# Substitutions in a Nanobody Against a Fungal Acyl-CoA-Binding Protein

Our target is the acyl-CoA-binding protein from a fungus of the class Dothideomycetes, a member of a family of small proteins that carry fatty acids in their activated, CoA-linked form. The sequence we use may be one domain of it.

Target sequence: MTTSFQKAATDVKNLNSQPSNDELLELYGLYKIANGENIENADKPGMFDLKGKAKYNQWQKFVSEGVTKADAEKKYVELVGSLKQKYGFKG

The binder is a nanobody: a single antibody domain whose three variable loops, CDR1, CDR2 and CDR3, usually do most of the gripping. We number each chain sequentially along the sequence shown, so these are not standard antibody numbers.

Starting design: QVQLVESGGGLVQAGGSLRLSCAASRRSLILYTMAWFRQAPGKEREFVAKISGILSSTTYGDSVKGRFTISRDNAEYLVYLQMDSLKPEDTAVYYCAADDLYSDGTGPEDFEYWGQGTQVTVSS

Structures and binding effects alike are computed by models here; nothing is measured.

How does the starting design sit? The modelling cannot place it on the target with confidence, so we cannot say which target residues its side chains touch. We change it step by step, and each trial begins from the working design, the best one so far. Pause after each substitution and make your guess.

## Trial 1: Y102->L

We begin in CDR3, with binder residue Y102. Tyrosine is a large aromatic side chain with a hydroxyl group; leucine is smaller, greasy and unable to hydrogen-bond through its side chain. Y102 has no reliable contacts to report, because the starting pose is uncertain.

The variant is expected to be a weaker binder, so Y102 stays. The new pose is uncertain too. One plausible reading is that this position misses the ring, the polar group, or both.

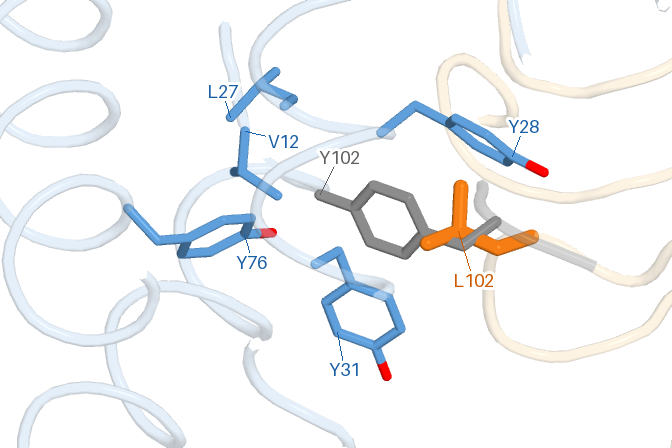
Close-up of Y102->L, with the old side chain in gray, the new one in orange, and target residues V12, L27, Y28, Y31 and Y76 in blue. The close-ups each come from a single predicted structure, whose polar contacts are dashed; some don't hold up in repeat predictions, and the text doesn't count them.

## Trial 2: R27->Q

Now to CDR1. Binder residue R27 carries a positive charge, and glutamine replaces it with a neutral polar group. Again, we have no trustworthy contacts for the old residue.

The prediction barely moves: this is expected to be about as good a binder as before, and the working design is unchanged. The pose remains unsettled, but the result suggests that the charge at R27 contributes little.

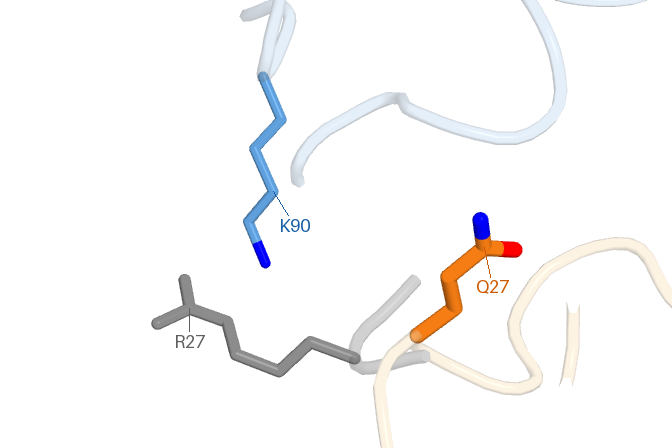
Close-up of R27->Q, with target residue K90 drawn.

## Trial 3: L55->F and Y102->R

Two substitutions come together. In CDR2, L55 becomes phenylalanine, trading a compact greasy side chain for a bulky aromatic one. In CDR3, Y102 becomes arginine, long and positively charged. Neither old residue has a dependable contact.

The pair is expected to be a weaker binder, and neither change is kept. With no confident placement and two changes at once, we cannot say which one does the harm. Extra bulk at 55 and a positive charge at 102 are both candidates.

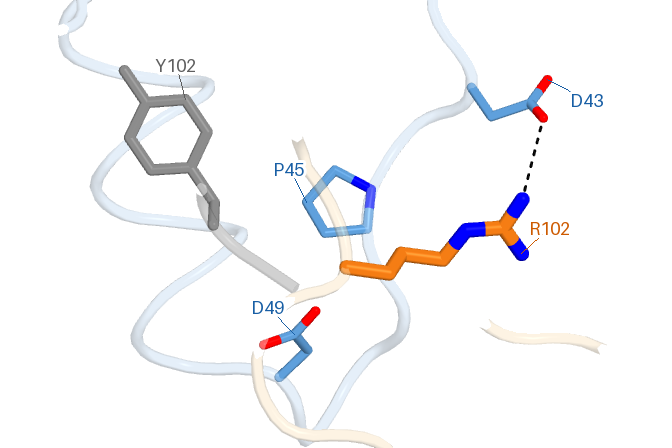
Close-up of Y102->R, the old binder laid onto the new pose, with target residues D43, P45 and D49 drawn.

## Trial 4: Y102->E and D104->V

We stay in CDR3 with another pair. Y102 becomes glutamate, which swaps an aromatic ring for a negative charge. D104 becomes valine, which removes a negative charge and leaves a greasy side chain. The contacts of both old residues are still unknown.

Once more, a weaker binder is expected, and the working design keeps Y102 and D104. The model settles on no clear pose, and the pair does not tell us which change matters more. D104 deserves a look on its own.

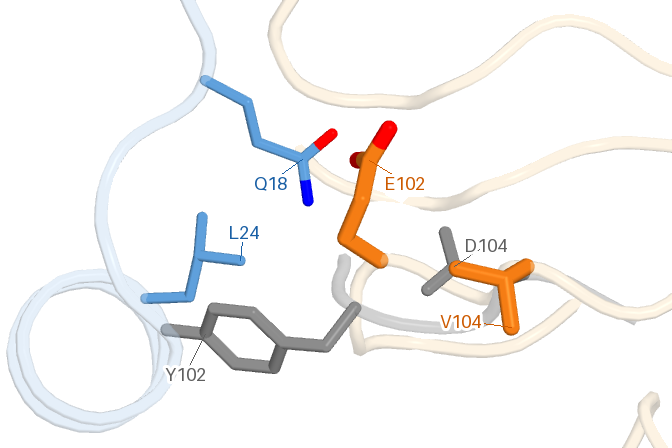
Close-up of Y102->E and D104->V, the old binder laid onto the new pose, with target residues Q18 and L24 drawn.

## Trial 5: Y32->F

Back in CDR1, Y32 becomes phenylalanine. This is a clean question, because the ring stays and only the hydroxyl goes. What Y32 touches at this stage is not reliably known.

The variant is expected to bind about equally well, and Y32 remains. The placement is as doubtful as before, so the inference is modest: the hydroxyl does not seem to matter much in this context.

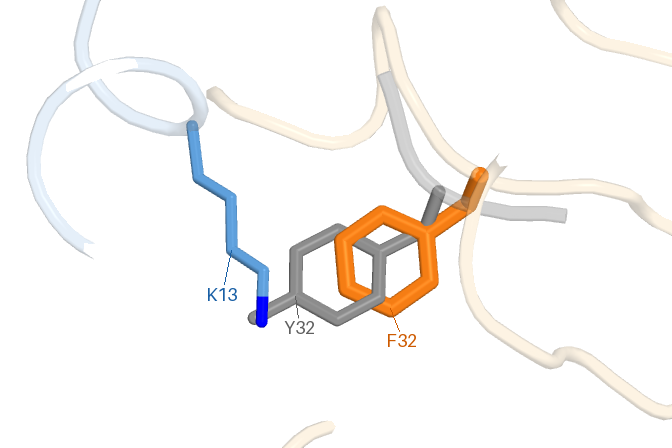
Close-up of Y32->F, with target residue K13 drawn.

## Trial 6: D104->Q

Here is D104 by itself. Glutamine is polar like aspartate, but it is a little longer and has no charge. The old residue's partners cannot yet be named.

This substitution is expected to make a weaker binder, and D104 stays. No firm pose emerges. Loss of the negative charge is a likely reason, though the added length could also play a part.

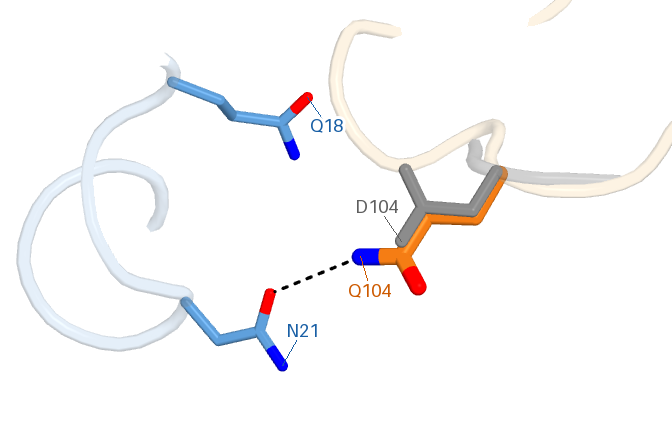
Close-up of D104->Q, the old binder laid onto the new pose, with target residues Q18 and N21 drawn.

## Trial 7: D104->N

Asparagine separates those two possibilities. It is nearly the same size as aspartate, but neutral. The contacts of D104 are still uncertain.

Again the prediction falls: a weaker binder is expected, and D104 is retained. The pose gives no help, but since size hardly changes, the missing charge becomes the better explanation.

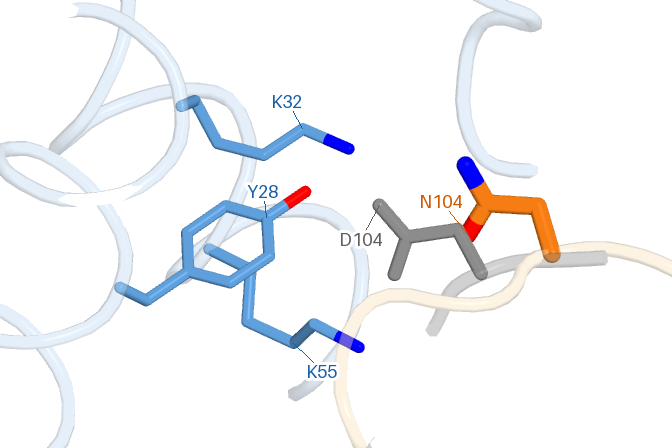
Close-up of D104->N, with target residues Y28, K32 and K55 drawn.

## Trial 8: D100->S

A little earlier in CDR3 sits D100, another negative residue. Serine is small, polar and neutral. We have no confident contacts for D100 in the working design.

The variant is expected to be neither clearly stronger nor clearly weaker, so D100 stays. The new S100 makes no lasting contact with the target. In this poorly placed design, the charge at 100 appears to count for little.

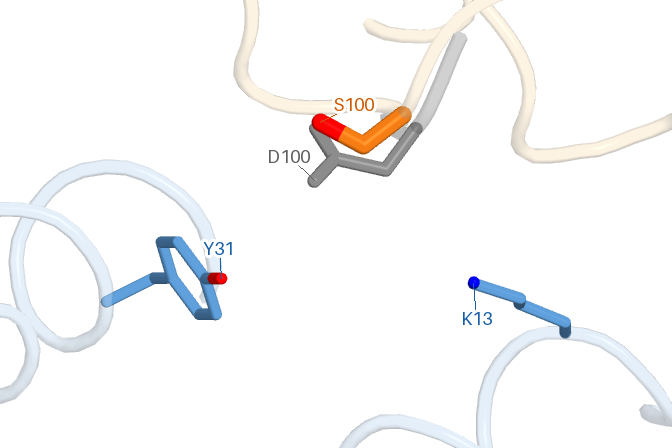
Close-up of D100->S, with target residues K13 and Y31 drawn.

## Trial 9: I30->F and Y102->H

Another pair. In CDR1, I30 becomes phenylalanine, a larger and aromatic side chain. In CDR3, Y102 becomes histidine, which keeps an aromatic ring but makes it smaller and more polar. Neither old residue has a contact we can trust.

This variant is expected to be a much stronger binder. Both substitutions are carried forward, and the working design now has F30 and H102.

The interface also comes into focus. F30 lies against target residues S17 and Q18, while H102 nestles against Y31 and Y76 and hydrogen-bonds to Y76. Two aromatic side chains with new contacts plausibly explain the gain, but the pair does not divide the credit between them.

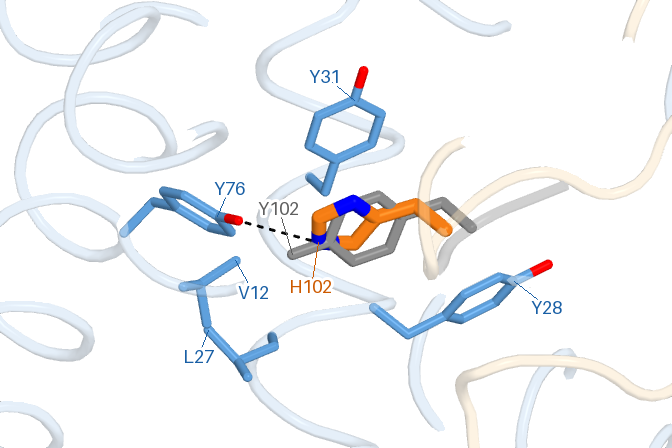
Close-up of Y102->H, with target residues V12, L27, Y28, Y31 and Y76 drawn.

## Trial 10: L55->S and H102->F

With a clear pose, we can now say what the old residues do. L55 in CDR2 packs against target residues N21, L24, L25 and K51, and its backbone hydrogen-bonds to K51. H102 contacts Y31 and Y76, with its hydrogen bond to Y76. Serine cuts down the greasy surface at 55; phenylalanine keeps a ring at 102 but gives up its polar character.

The double variant is expected to be a far weaker binder, so L55 and H102 stay. The confident placement disappears as well. Lost greasy packing and a lost polar contact are both reasonable suspects, and this trial cannot rank them.

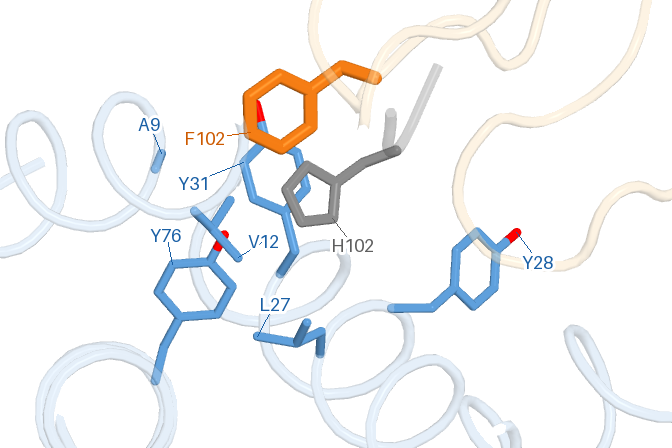
Close-up of H102->F, the variant laid onto the earlier design's pose, with target residues A9, V12, L27, Y28, Y31 and Y76 drawn.

## Trial 11: L31->I

In CDR1, L31 packs against target residues K13, L15 and P19. Isoleucine has the same number of carbons and the same greasy character, but it branches closer to the backbone.

The substitution is expected to give a weaker binder, and L31 stays. I31 keeps its contact with K13 but loses L15 and P19. Nearby, F30 gains P19 while Y32 loses K13. Shape, rather than greasiness, is the likely difference.

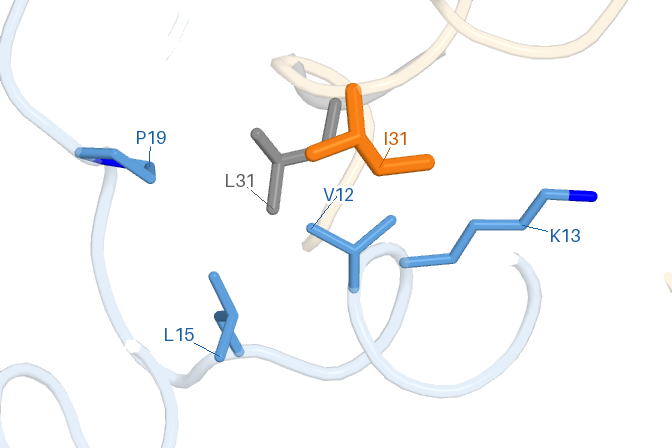
Close-up of L31->I, with target residues V12, K13, L15 and P19 drawn.

## Trial 12: L55->I

The same exchange, now in CDR2. L55 rests on target residues N21, L24, L25 and K51, and its backbone hydrogen-bonds to K51.

Here a stronger binder is expected, and I55 joins the working design. It keeps every one of those contacts, including the backbone hydrogen bond, and adds packing against K55. The changed shape probably suits this spot a little better.

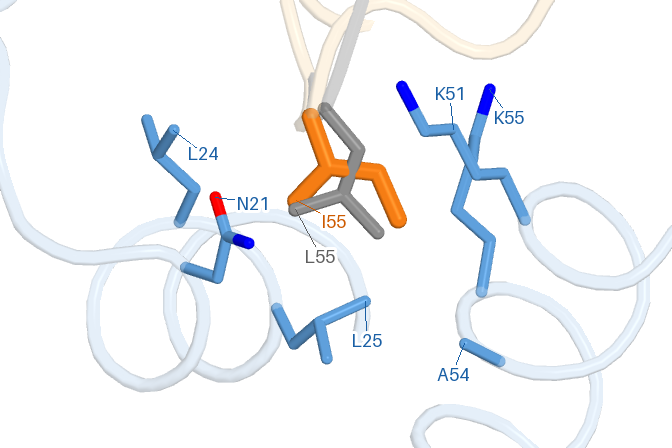
Close-up of L55->I, with target residues N21, L24, L25, K51, A54 and K55 drawn.

## Trial 13: I54->R

Next door, binder residue I54 packs against target residues L24, Y28 and K55. Arginine is longer and positively charged.

A far weaker binder is expected, and I54 remains. The confident pose is lost. A positive charge fits poorly where the neighbours are greasy L24 and positively charged K55, which is a likely reason for the drop.

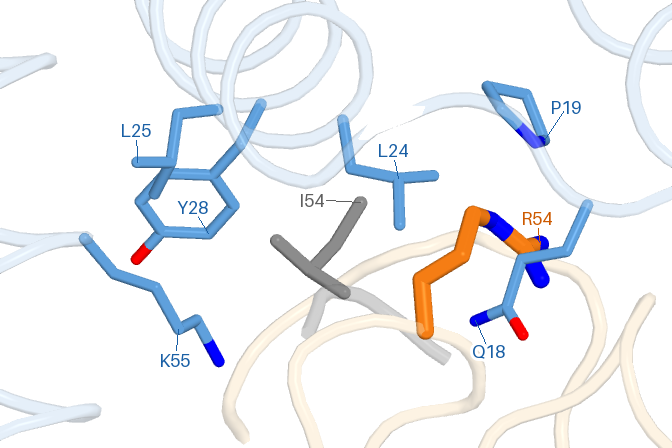
Close-up of I54->R, the variant laid onto the earlier design's pose, with target residues Q18, P19, L24, L25, Y28 and K55 drawn.

## Trial 14: R26->T and D100->Q

This pair spans two loops. R26 in CDR1 has no lasting contact with the target. D100 in CDR3 forms a salt bridge with target residue K13. Threonine and glutamine are both neutral.

The result is expected to be a much weaker binder, and both original residues stay. No reliable pose survives. Losing the salt bridge is the natural suspect, but R26 changes too, so the case is not closed.

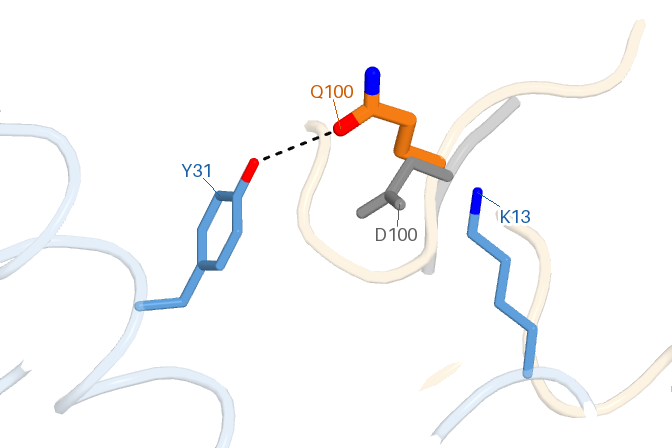
Close-up of D100->Q, with target residues K13 and Y31 drawn.

## Trial 15: D99->G

Beside D100 sits D99, which makes no steady contact with the target. Glycine removes its side chain and its charge altogether.

This variant is expected to be a far stronger binder, and G99 is carried forward. Yet G99 has no steady contact either. The contacts do not explain the gain; glycine's greater backbone freedom might help the loop, but that is only a possibility.

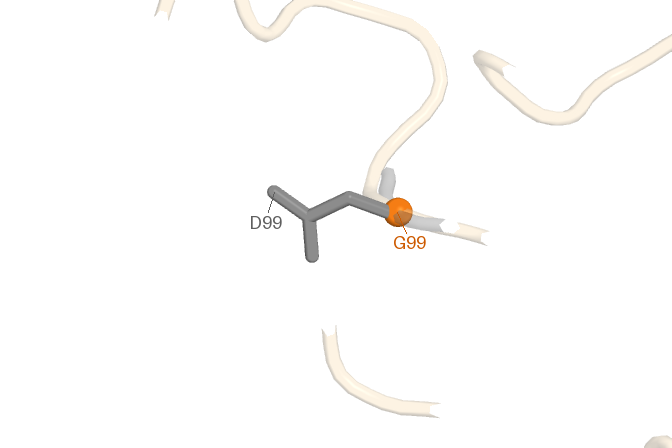
Close-up of D99->G, with no target residue close enough to be drawn.

## Trial 16: D100->K

Now D100 is changed alone. Its salt bridge with target residue K13 is still in place, and lysine reverses the charge.

The prediction drops sharply: a far weaker binder is expected, and D100 stays. K100 finds no steady partner. F30 picks up P19 and L24, and L31 picks up V12, but L31 loses L15 and P19, and Y32 loses K13. Two positive charges, K100 and K13, would repel each other, which fits the result.

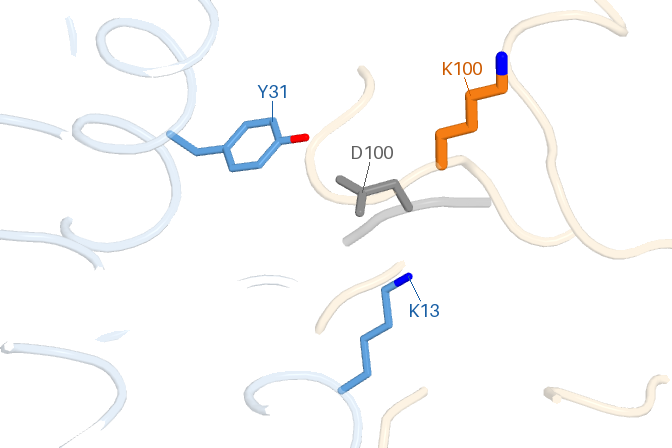
Close-up of D100->K, with target residues K13 and Y31 drawn.

## Trial 17: H102->Q

H102 also gets a test of its own. It packs against target residues Y31 and Y76 and hydrogen-bonds to Y76. Glutamine can still hydrogen-bond, but it has no ring.

It is expected to be a far weaker binder, so H102 stays. The model no longer offers a confident pose. Polarity alone does not seem to be enough here; the aromatic ring likely matters too.

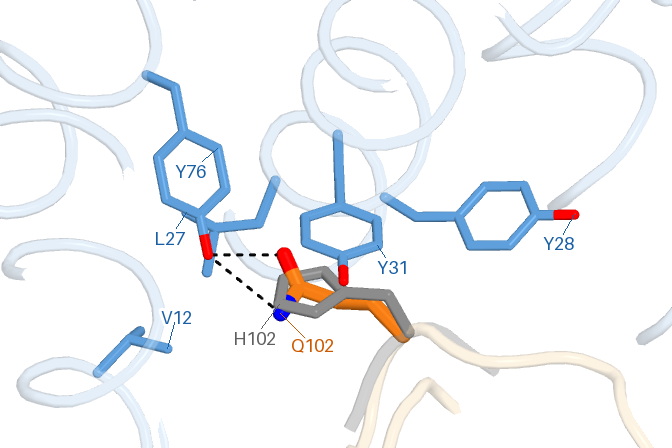
Close-up of H102->Q, with target residues V12, L27, Y28, Y31 and Y76 drawn.

## The design we end with

The best design overall is the one reached with D99->G. It carries four substitutions, I30->F, L55->I, D99->G and Y102->H, and is expected to be a far stronger binder than the start.

Final design: QVQLVESGGGLVQAGGSLRLSCAASRRSLFLYTMAWFRQAPGKEREFVAKISGIISSTTYGDSVKGRFTISRDNAEYLVYLQMDSLKPEDTAVYYCAAGDLHSDGTGPEDFEYWGQGTQVTVSS

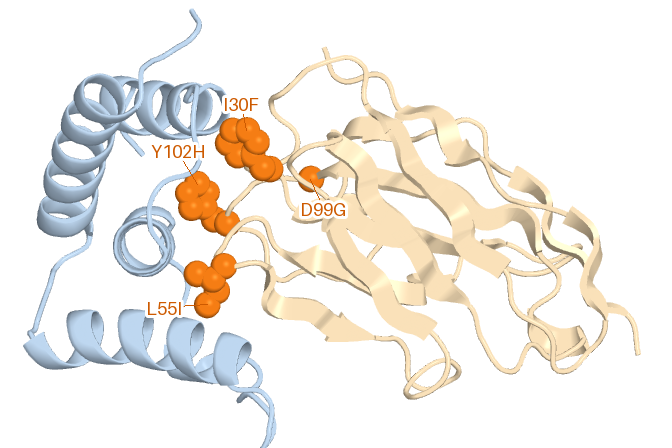
The whole final complex, with the target in pale blue, the binder in pale orange, and the side chains that differ from the start as orange spheres.

## What this target wants from a binder

The predictions favor a greasy center bordered by well-placed charges. In CDR2, I54 and I55 cover target residues around L24, with L25 and Y28 close by. Position 55 favors isoleucine over leucine, and I54 should not become arginine. In CDR1, L31 reaches K13, L15 and P19, and leucine is preferred to isoleucine there. F30 lies on S17 and Q18, but its own share of the gain is untested.

The target also presents lysines, and the binder meets them with negative charge. D100 pairs with K13; reversing its charge is predicted to be costly, although serine made little difference before the pose was settled. D104 forms salt bridges with K32 and K55 and a hydrogen bond to Y28, and neither neutral replacement tried alone is favored.

At position 102, the predictions favor histidine, a compact ring with polar character, facing Y31 and Y76. Glutamine alone is strongly disfavored; phenylalanine fares badly too, but only alongside a change at 55. Smaller supporting contacts come from S52 and S57 to K55, N74 to Q18, and L101 to V12 and K13, none of them tested by substitution.

Finally, G99 reminds us that a residue can matter without touching the target. The predictions favor keeping it, even though the contacts do not say why.